Engineer: Which surface of this target does the nanobody cover? The target is a metalloregulator ArsR/SmtB family transcription factor from an unclassified Spirosoma.
Target sequence: MPNLSIDRAADVLKAVAHPSRIRIVLALTQQASINVSSLQQQLQLEQSLLSQHLTKLKDKKILISQRQGSEIYYSLADPTVVDVLQLMLILTESKRKHRV
Starting nanobody: QVQLQESGGGLVQAGGSLRLSCKASGILISGLPMTWYRQAPGKERELVALIATHGLTYTVDSVKGRFTISRDNVQNTVYLEMNNLKPEDTAVYYCNAEDTFGQTGYWGQGTQVTVSS

Predicted starting complex, target first:
């Protein structure tokens, strides 16, 4: 029988434990769905590296993909991870410098 | 043009309550984390509370259980419900919105909260 809550939390944390993957997840809060070329342009990542990160996030069900014509679009499968990342980033930024 | 407008501040007795509002225009808050900060005279601006895009909230320990942050995406407004106010809560309270990566931020002009004993 799968241990869904703890095992799932561990999978999510491992999947987002990389700066590029955090940036990918956060970019999808600004756009509900985005194709690979637009995401590459926004994040300025090498295409092969971006593809590896997208596959890892999709395999852990952080992202879903849909084909629309000749393009593949990605979106968030579960938005809860966004809130956790936003909390971590805001708390980190608030400790490191003052907001004007 | 982006504007954040705080309101609801004022003078209140210790133990009292206030509800602050932050009305946004020129941006939609539905996709953004929103925060409240405060700054007392002679002190640095400090985080009070945040609400993430999908409803996760955080409040600092000094106000935990007393302050509640919430948002209304239809009204494009963020709230700070402040209960059991103490003199040490006296400060100018600021609403803040920032982009996804924390590079660009928008601040309101602030609203004064004064708690008398």
């Amino acid at each position: 029988m799968p241990n869904l809550s703890i095992d799932r939390a561990a999978d999510v944390l491992k999947a987002v434990a990389h700066p590029s993957r955090i940036r990918i997840v956060l970019a999808l809060t600004q756009q509900a769905s985005i194709n690979v070329s637009s995401l590459q342009q926004q994040l300025q990542l090498e295409q092969s590296l971006l593809s590896q990160h997208l596959t890892k996030l999709k395999d852990k069900k952080i992202l879903i993909s849909q084909r629309q014509g000749s393009e593949i679009y990605y979106s968030l499968a579960d938005p809860t991870v966004v809130d956790v990342l936003q909390l971590m980033l805001i708390l980190t930024e608030s400790k490191r410098k003052h907001r004007v | 043009q982006v504007q954040l407008q705080e309101s609801g501040g004022g003078l209140v007795q210790a133990g009292g309550s206030l509800r602050l509002s932050c009305k946004a225009s020129g941006i939609l808050i539905s996709g953004l984390p929103m925060t409240w900060y405060r700054q007392a005279p002679g002190k640095e601006r400090e985080l009070v509370a945040l609400i993430a895009t999908h409803g996760l909230t955080y409040t600092v320990d000094s106000v935990k259980g007393r302050f509640t942050i919430s948002r209304d995406n239809v009204q494009n407004t963020v709230y700070l419900e402040m209960n059991n106010l103490k003199p040490e809560d006296t400060a100018v309270y600021y609403c803040n919105a920032e982009d996804t990566f924390g590079q660009t931020g928008y601040w309101g002009q602030g609203t004064q909260v004064t708690v008398s004993s």

Analyst: Mostly a helical face. One target helix supplies D83, Q86, L87, I90 and L91, a stripe that is greasy along much of its length with an acid at one end. Beside it lie the target's R23, L26, A27, Q30, Q42 and L43, and a basic tail runs from R96 to R99. The binder's CDR2 covers the stripe: its L50 and Y58 pack on leucines and isoleucine, while T53, H54, G55 and L56 hydrogen-bond around D83 and Q86. CDR1 adds P33 against Q86 and I90, and CDR3 sets F101 on R23 and L26. Binder numbers simply count along the chain. The structures and the verdicts on binding here are all computed; none comes from an experiment.

Engineer: The first design combines P33V in CDR1 with T53V in CDR2. Does the pair reduce the binder's predicted affinity for the target?

Analyst: Yes, the model predicts a large reduction, so the starting sequence remains the baseline. There, P33 packs on the target's Q86 and I90, and T53 hydrogen-bonds to Q86 through its side chain and to D83 and Q86 through its backbone. The new design has no reliably predicted placement, so its contacts can't be read. One plausible factor is that valine's side chain cannot hydrogen-bond to Q86 as threonine's does, but the mutations come together and neither can be singled out.

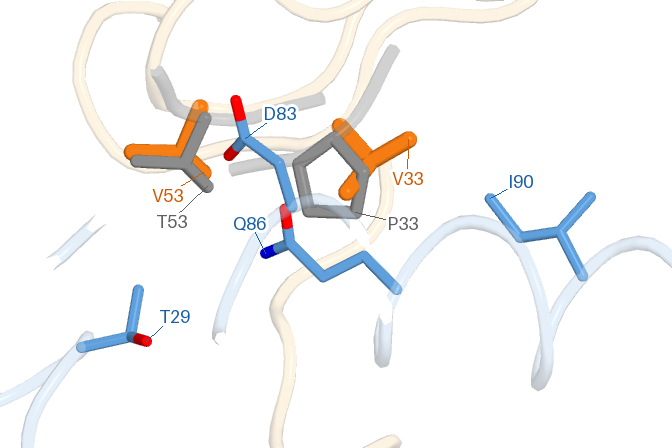
Close-up of P33V and T53V, with the old side chains gray, the new ones orange and the target's T29, D83, Q86 and I90 blue. Only one of the repeated predictions is pictured each time, with dashes for its possible hydrogen bonds; the discussion ignores those that don't recur across predictions.

Engineer: Next, P33V with G55D and L56M, the last two in CDR2. What is the net effect on predicted binding?

Analyst: A large net loss is predicted, and the baseline stands. In it, G55 and L56 both make backbone hydrogen bonds to the target's D83, and L56 also packs on D83 and L87. The model cannot settle on a docked arrangement for the new design. An aspartate at 55 would bring a negative charge close to the target's own acid, which may be part of the problem, though the shared mutations prevent a firm assignment.

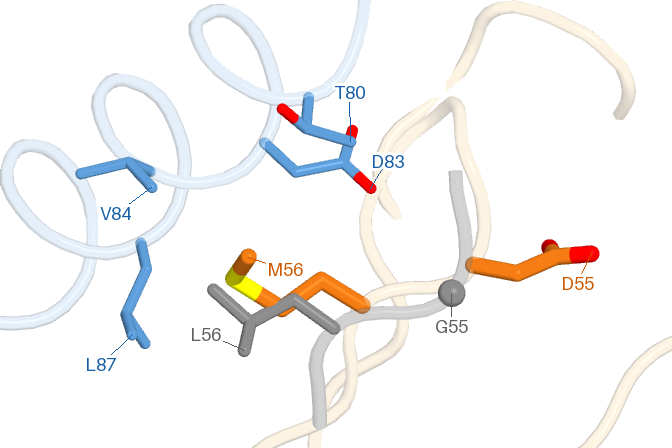
Close-up of G55D and L56M, with the target's T80, D83, V84 and L87.

Engineer: Consider L32Y, P33V and F101Y, two mutations in CDR1 and one in CDR3. Do they raise, lower or preserve predicted binding?

Analyst: They lower it, plainly, and the baseline is unchanged. V33 still packs on the target's Q86 and I90. Y101 gains a hydrogen bond to the backbone of R23 and packs on R23 and A27, but gives up L26. Y32 makes no lasting contact, where L32 was only marginally near Q30. Elsewhere, T53 loses its backbone bond to D83, T35 leaves I90 and T100 leaves Q30. Those losses probably outweigh the new tyrosine bond, but which mutation causes them is unclear.

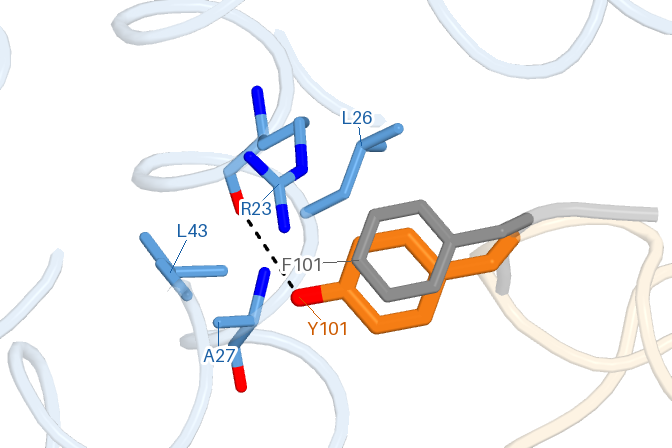
Close-up of F101Y, with the target's R23, L26, A27 and L43.

Engineer: Now G31I in CDR1 with F101Y. Is the pair tolerated without loss of predicted affinity?

Analyst: No, the predicted affinity drops sharply, and the baseline stays. G31 sits at the edge of the target's T29 and Q30, while F101 packs on R23 and L26. With both changed, no trustworthy binding arrangement is predicted, so the contacts do not explain the result.

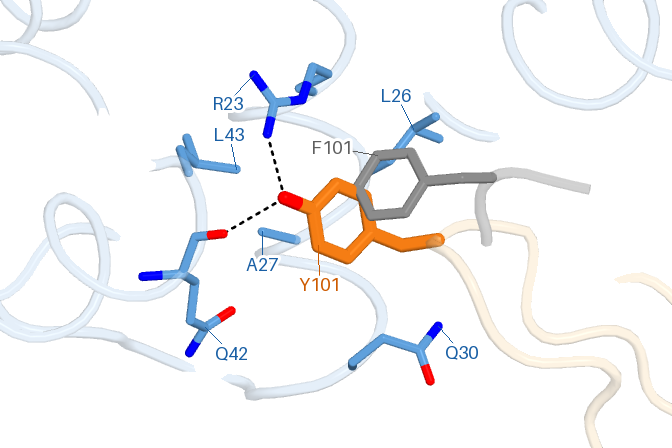
Close-up of F101Y, with the target's R23, L26, A27, Q30, Q42 and L43.

Engineer: The next design has P33V again, with G102Y and G105D in CDR3. What happens to predicted affinity?

Analyst: It rises by a large margin, and this design becomes the baseline. V33 keeps its packing on the target's Q86 but not on I90. Y102 comes near Q42 and D105 near K95, where neither glycine had a steady contact. T100 now packs on and hydrogen-bonds to Q86, while its contact with Q30, T35's with I90 and F101's with R23 disappear. D105's negative charge probably suits the target's basic tail, but the credit belongs to the set.

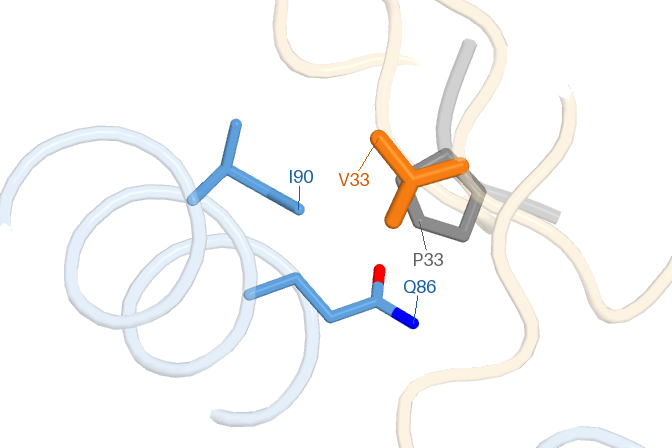
Close-up of P33V, with the target's Q86 and I90.

Engineer: On that baseline, try L50F and T53S in CDR2 with Y102I in CDR3. Does this reduce predicted affinity?

Analyst: Yes, a plain reduction is predicted, and the baseline is kept. F50 holds the target's L87 and I90 and adds L91. S53 hydrogen-bonds to D83 and Q86 through its side chain, but its backbone now reaches only Q86, where T53's reaches both. I102 loses the slight approach to Q42, and E44 no longer packs on H98, although F101 regains R23. Extra greasy contact at 50 evidently doesn't rescue the combination.

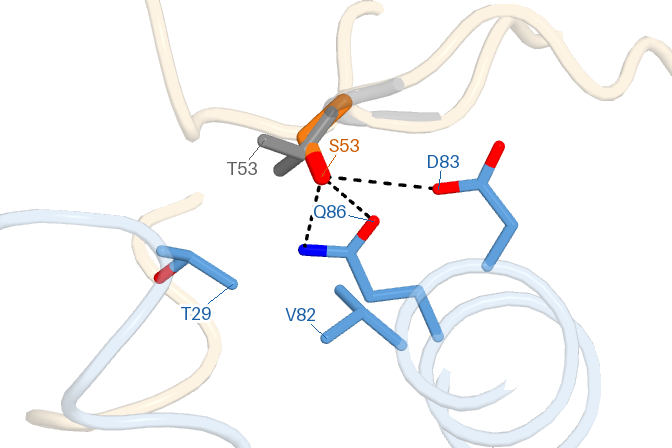
Close-up of T53S, with the target's T29, V82, D83 and Q86.

Engineer: What is the net effect on predicted binding of S30I in CDR1 with L56N and Y58E in CDR2?

Analyst: A large net loss, so the baseline holds. S30 has no steady contact to lose. L56, however, packs on the target's D83 and L87, and Y58 packs on L87 and L91. The complex is no longer predicted with any confidence. A likely reason is that polar asparagine and charged glutamate are poor partners for those leucines, though the design cannot separate the two.

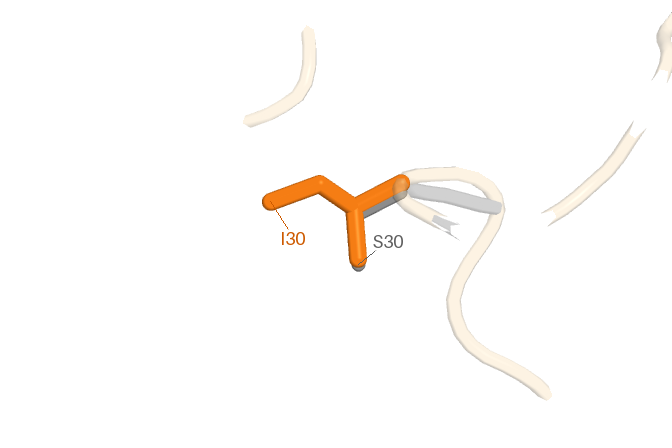
Close-up of S30I, with the variant laid onto the earlier design's pose and no target residue near enough to be drawn.

Engineer: Consider Y58W in CDR2 with F101M and D105T in CDR3. Do they raise, lower or preserve predicted binding?

Analyst: They lower it, plainly, and the baseline remains. W58 still packs on the target's L87 and L91. M101 keeps L26 and A27 but loses L43. T105 lies near K97 instead of K95, without aspartate's negative charge, which may cost some attraction to the basic tail. New backbone hydrogen bonds from G31 to Q30 and from R45 to H98, plus packing of L56 on V84, do not make up the predicted difference.

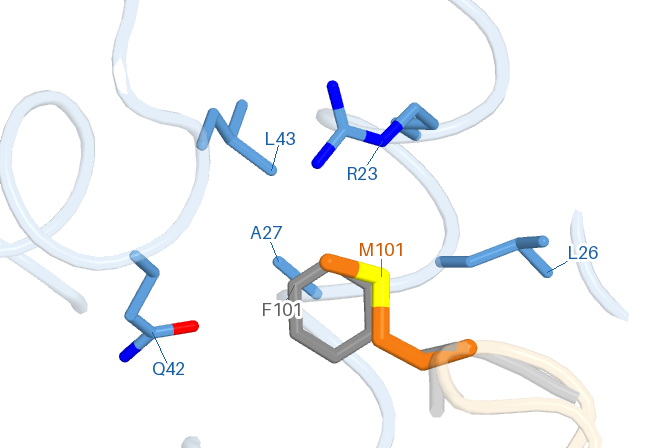
Close-up of F101M, with the target's R23, L26, A27, Q42 and L43.

Engineer: Are H54Y and L56A in CDR2, together with T100W in CDR3, tolerated without loss of predicted affinity?

Analyst: No, a large loss is predicted, and the baseline is unchanged. Y54 adds packing on the target's L76 and keeps its backbone bond to D83, but H54's side-chain bonds to D83 and to the backbone of P79 are gone. A56 no longer packs on L87. W100 covers Q86, L89 and I90 while losing L26 and the hydrogen bond to Q86. Y58 also leaves L87, and E98 leaves I90. The smaller alanine probably weakens the greasy contact, but the damage is spread across all three sites.

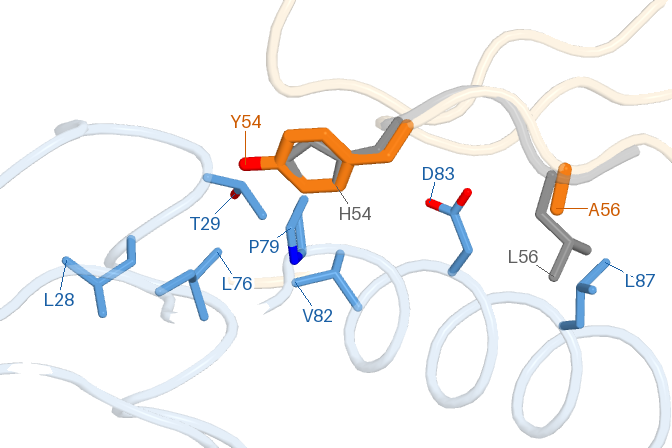
Close-up of H54Y and L56A, with the target's L28, T29, L76, P79, V82, D83 and L87.

Engineer: What happens to predicted affinity with Y58F and F101Y?

Analyst: It holds about steady, and the baseline is not replaced. F58 packs on the target's L87 and L91 just as Y58 does, so the hydroxyl seems to matter little there. Y101 gains a hydrogen bond to Q42 and packing on Q30, keeps L26 and A27, and gives up L43.

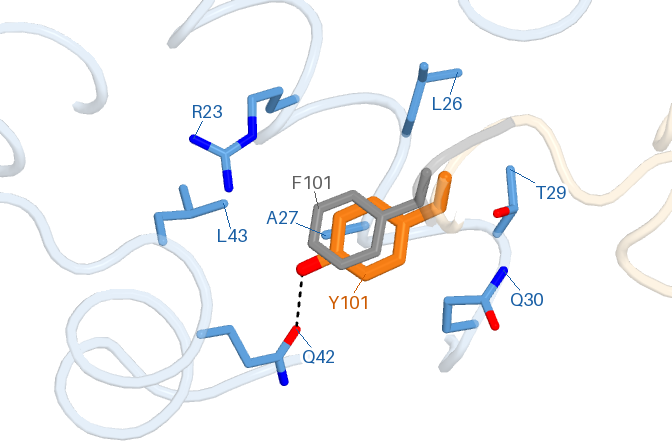
Close-up of F101Y, with the target's R23, L26, A27, T29, Q30, Q42 and L43.

Engineer: Does L50Q in CDR2 with D99I in CDR3 reduce predicted affinity?

Analyst: Yes, by a large margin, and the baseline stays. L50 packs on the target's L87 and I90, and D99 hydrogen-bonds to Q30. After the change, the predicted docking is too uncertain to interpret. Both swaps plausibly hurt, since a polar side chain replaces a greasy one at 50 and the reverse happens at 99.

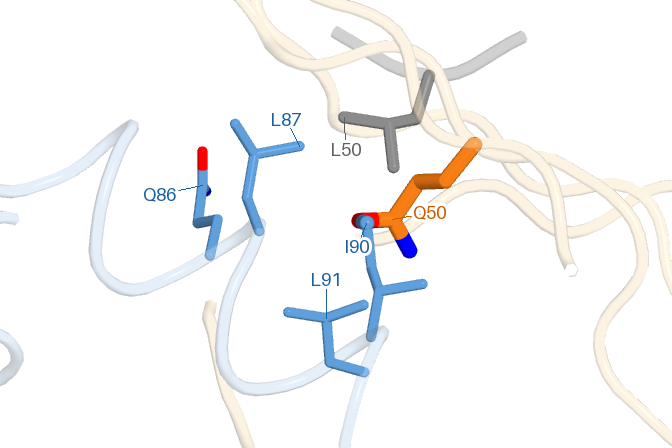
Close-up of L50Q, with the target's Q86, L87, I90 and L91.

Engineer: What is the net effect on predicted binding of G31L, Y58R and Y102D?

Analyst: A large net loss, leaving the baseline in place. L31 forms a backbone hydrogen bond to the target's Q30, but R58 keeps only L87 and drops L91. D102 loses Y102's faint contact with Q42, and E44 loses H98. R45 gains packing on V100 and N96 a hydrogen bond to K97. A charged arginine against leucines is a likely contributor, though not an isolated one.

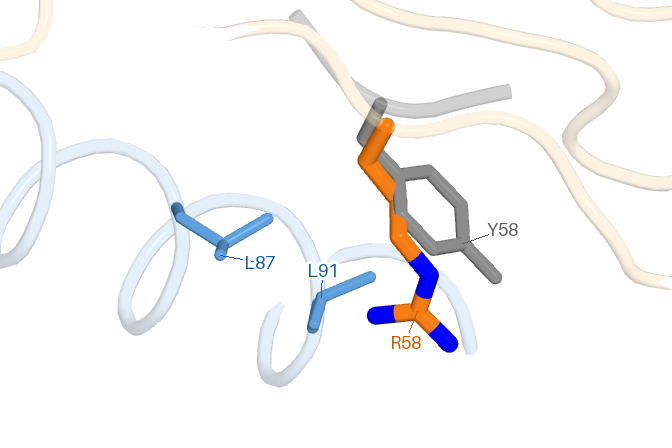
Close-up of Y58R, with the target's L87 and L91.

Engineer: Consider L32A in CDR1, L50F in CDR2 and E98N in CDR3. Do they raise, lower or preserve predicted binding?

Analyst: They lower it, plainly, so the baseline carries on. Position 32 has no steady contact before or after, and F50 packs on the target's L87 and I90 as L50 does. The visible change is at 98: E98 packs on I90 and forms a salt bridge with K95, although it also sits near the like-charged E93, and N98 keeps none of this. That loss may explain the drop, despite a new backbone bond from G31 to Q30.

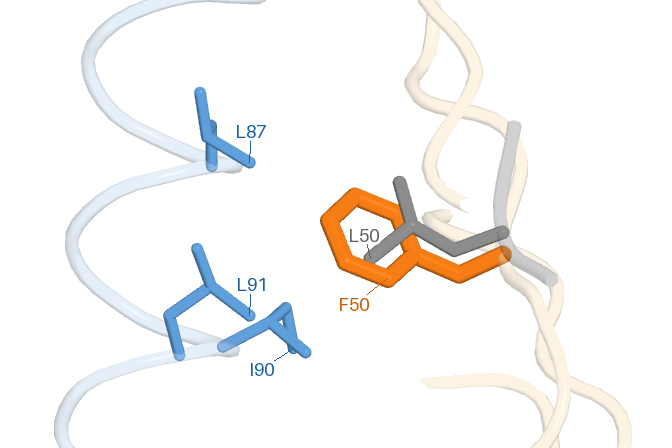
Close-up of L50F, with the target's L87, I90 and L91.

Engineer: Are H54G in CDR2 and E98L with F101Y in CDR3 tolerated without loss of predicted affinity?

Analyst: Yes, and predicted affinity plainly improves, making this the new baseline. G54 keeps only the backbone hydrogen bond to the target's D83. L98 gives up the salt bridge with K95 but still packs on I90, a good match for a greasy side chain. Y101 keeps L26, A27 and L43 while adding Q30 and a hydrogen bond to Q42. T53 gains packing on T29 and Q86, G31 gains a backbone bond to Q30, and E44 loses H98. The gain belongs to the combination.

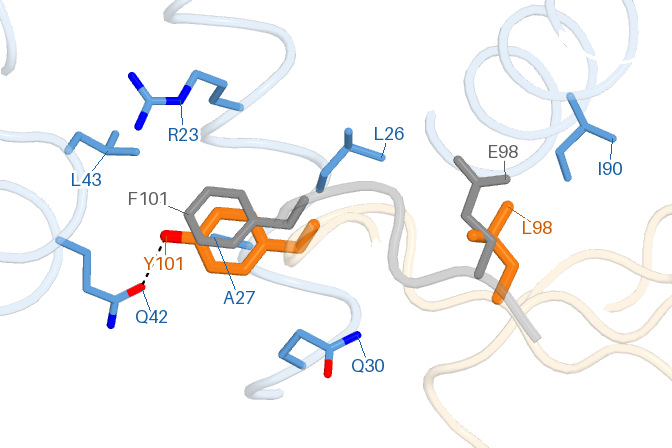
Close-up of E98L and F101Y, with the target's R23, L26, A27, Q30, Q42, L43 and I90.

Engineer: What happens to predicted affinity with G31I in CDR1 and D99N in CDR3?

Analyst: It rises plainly, and this design becomes the baseline. I31 keeps the backbone hydrogen bond to the target's Q30 and adds side-chain packing on it. N99 hydrogen-bonds to Q30, which D99 only grazes in the previous baseline. Both mutations strengthen the hold on Q30, which probably helps, but their shares can't be divided.

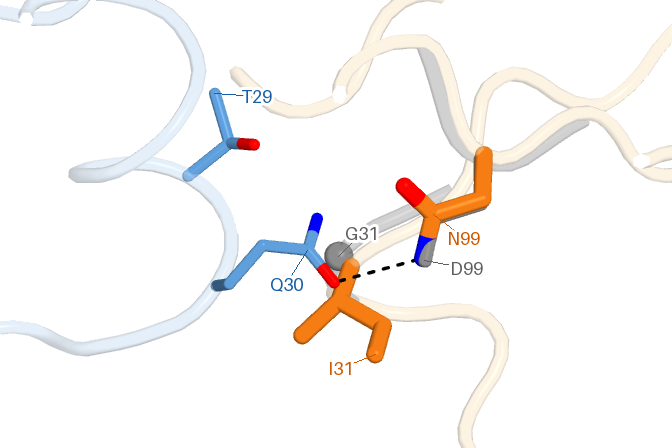
Close-up of G31I and D99N, with the target's T29 and Q30.

Engineer: Does L50V in CDR2 with Y101V and Y102Q in CDR3 reduce predicted affinity?

Analyst: Yes, plainly, and the baseline is retained. V50 still packs on the target's L87 and I90. V101 keeps L26 and Q30 but loses A27, L43 and the hydrogen bond to Q42, as expected for a smaller side chain with no polar group. Q102 loses a slight contact with Q30. T53 leaves T29, L98 leaves I90, and T100 loses its bond to Q86. New packing by L56 on V84 and L87, and by T100 on L89, does not offset this in the prediction.

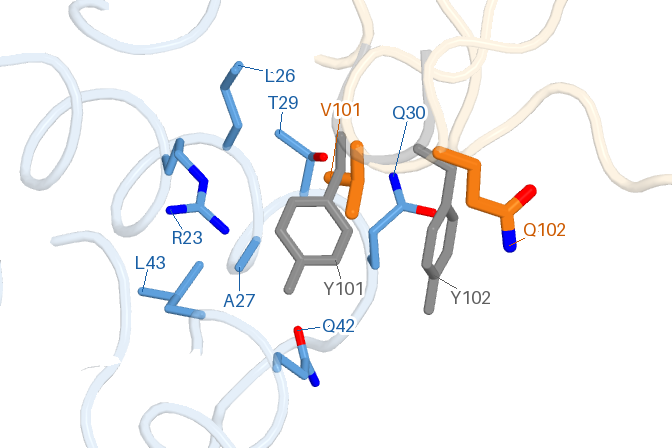
Close-up of Y101V and Y102Q, with the target's R23, L26, A27, T29, Q30, Q42 and L43.

Engineer: Which design is best overall, then?

Analyst: The one that brings in G31I and D99N. Relative to the starting nanobody it also carries P33V, H54G, E98L, F101Y, G102Y and G105D, and its predicted binding is far better. D105 is now modelled in a salt bridge with the target's R96.
Final nanobody: QVQLQESGGGLVQAGGSLRLSCKASGILISILVMTWYRQAPGKERELVALIATGGLTYTVDSVKGRFTISRDNVQNTVYLEMNNLKPEDTAVYYCNALNTYYQTDYWGQGTQVTVSS

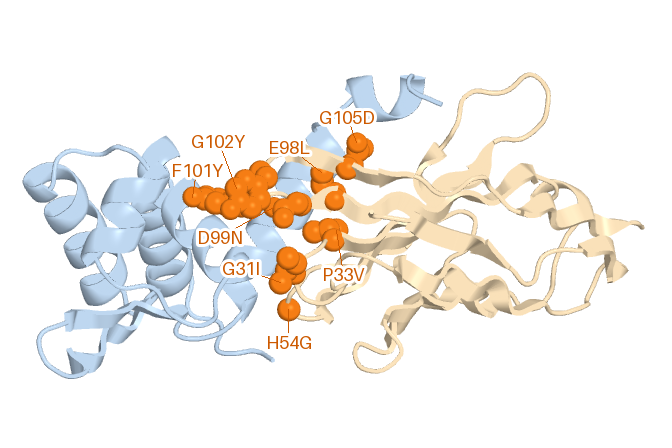
The whole final complex, with the target pale blue, the binder pale orange and the side chains that differ from the start shown as orange spheres.

Engineer: What does this target want from a binder?

Analyst: The predictions favor a greasy CDR2 patch on the target's L87, I90 and L91. Leucine stays at 50: phenylalanine and valine keep the main contacts there, yet appear only in weaker designs, and glutamine appears in a much weaker one. At 58 a flat aromatic ring fits. Tyrosine and phenylalanine look interchangeable, tryptophan comes with a loss, and the charged residues come with large ones.

Around D83 and Q86, keep T53, G55 and L56, since every design that changes one of them is predicted to be weaker. An added acid beside D83 looks especially risky. Position 54 is freer, because glycine serves in the best design through its backbone alone.

In CDR3, the predictions favor a greasy residue at 98 against I90, a polar one at 99 for Q30, threonine at 100 for Q86, and tyrosine at 101 to combine packing with a hydrogen bond to Q42. An acid at 105 suits the basic tail. V33, I31 and Y101 each occur in both failed and improved designs, so their value depends on the company they keep. Because most mutations arrive in groups, these are leanings to test, not settled rules.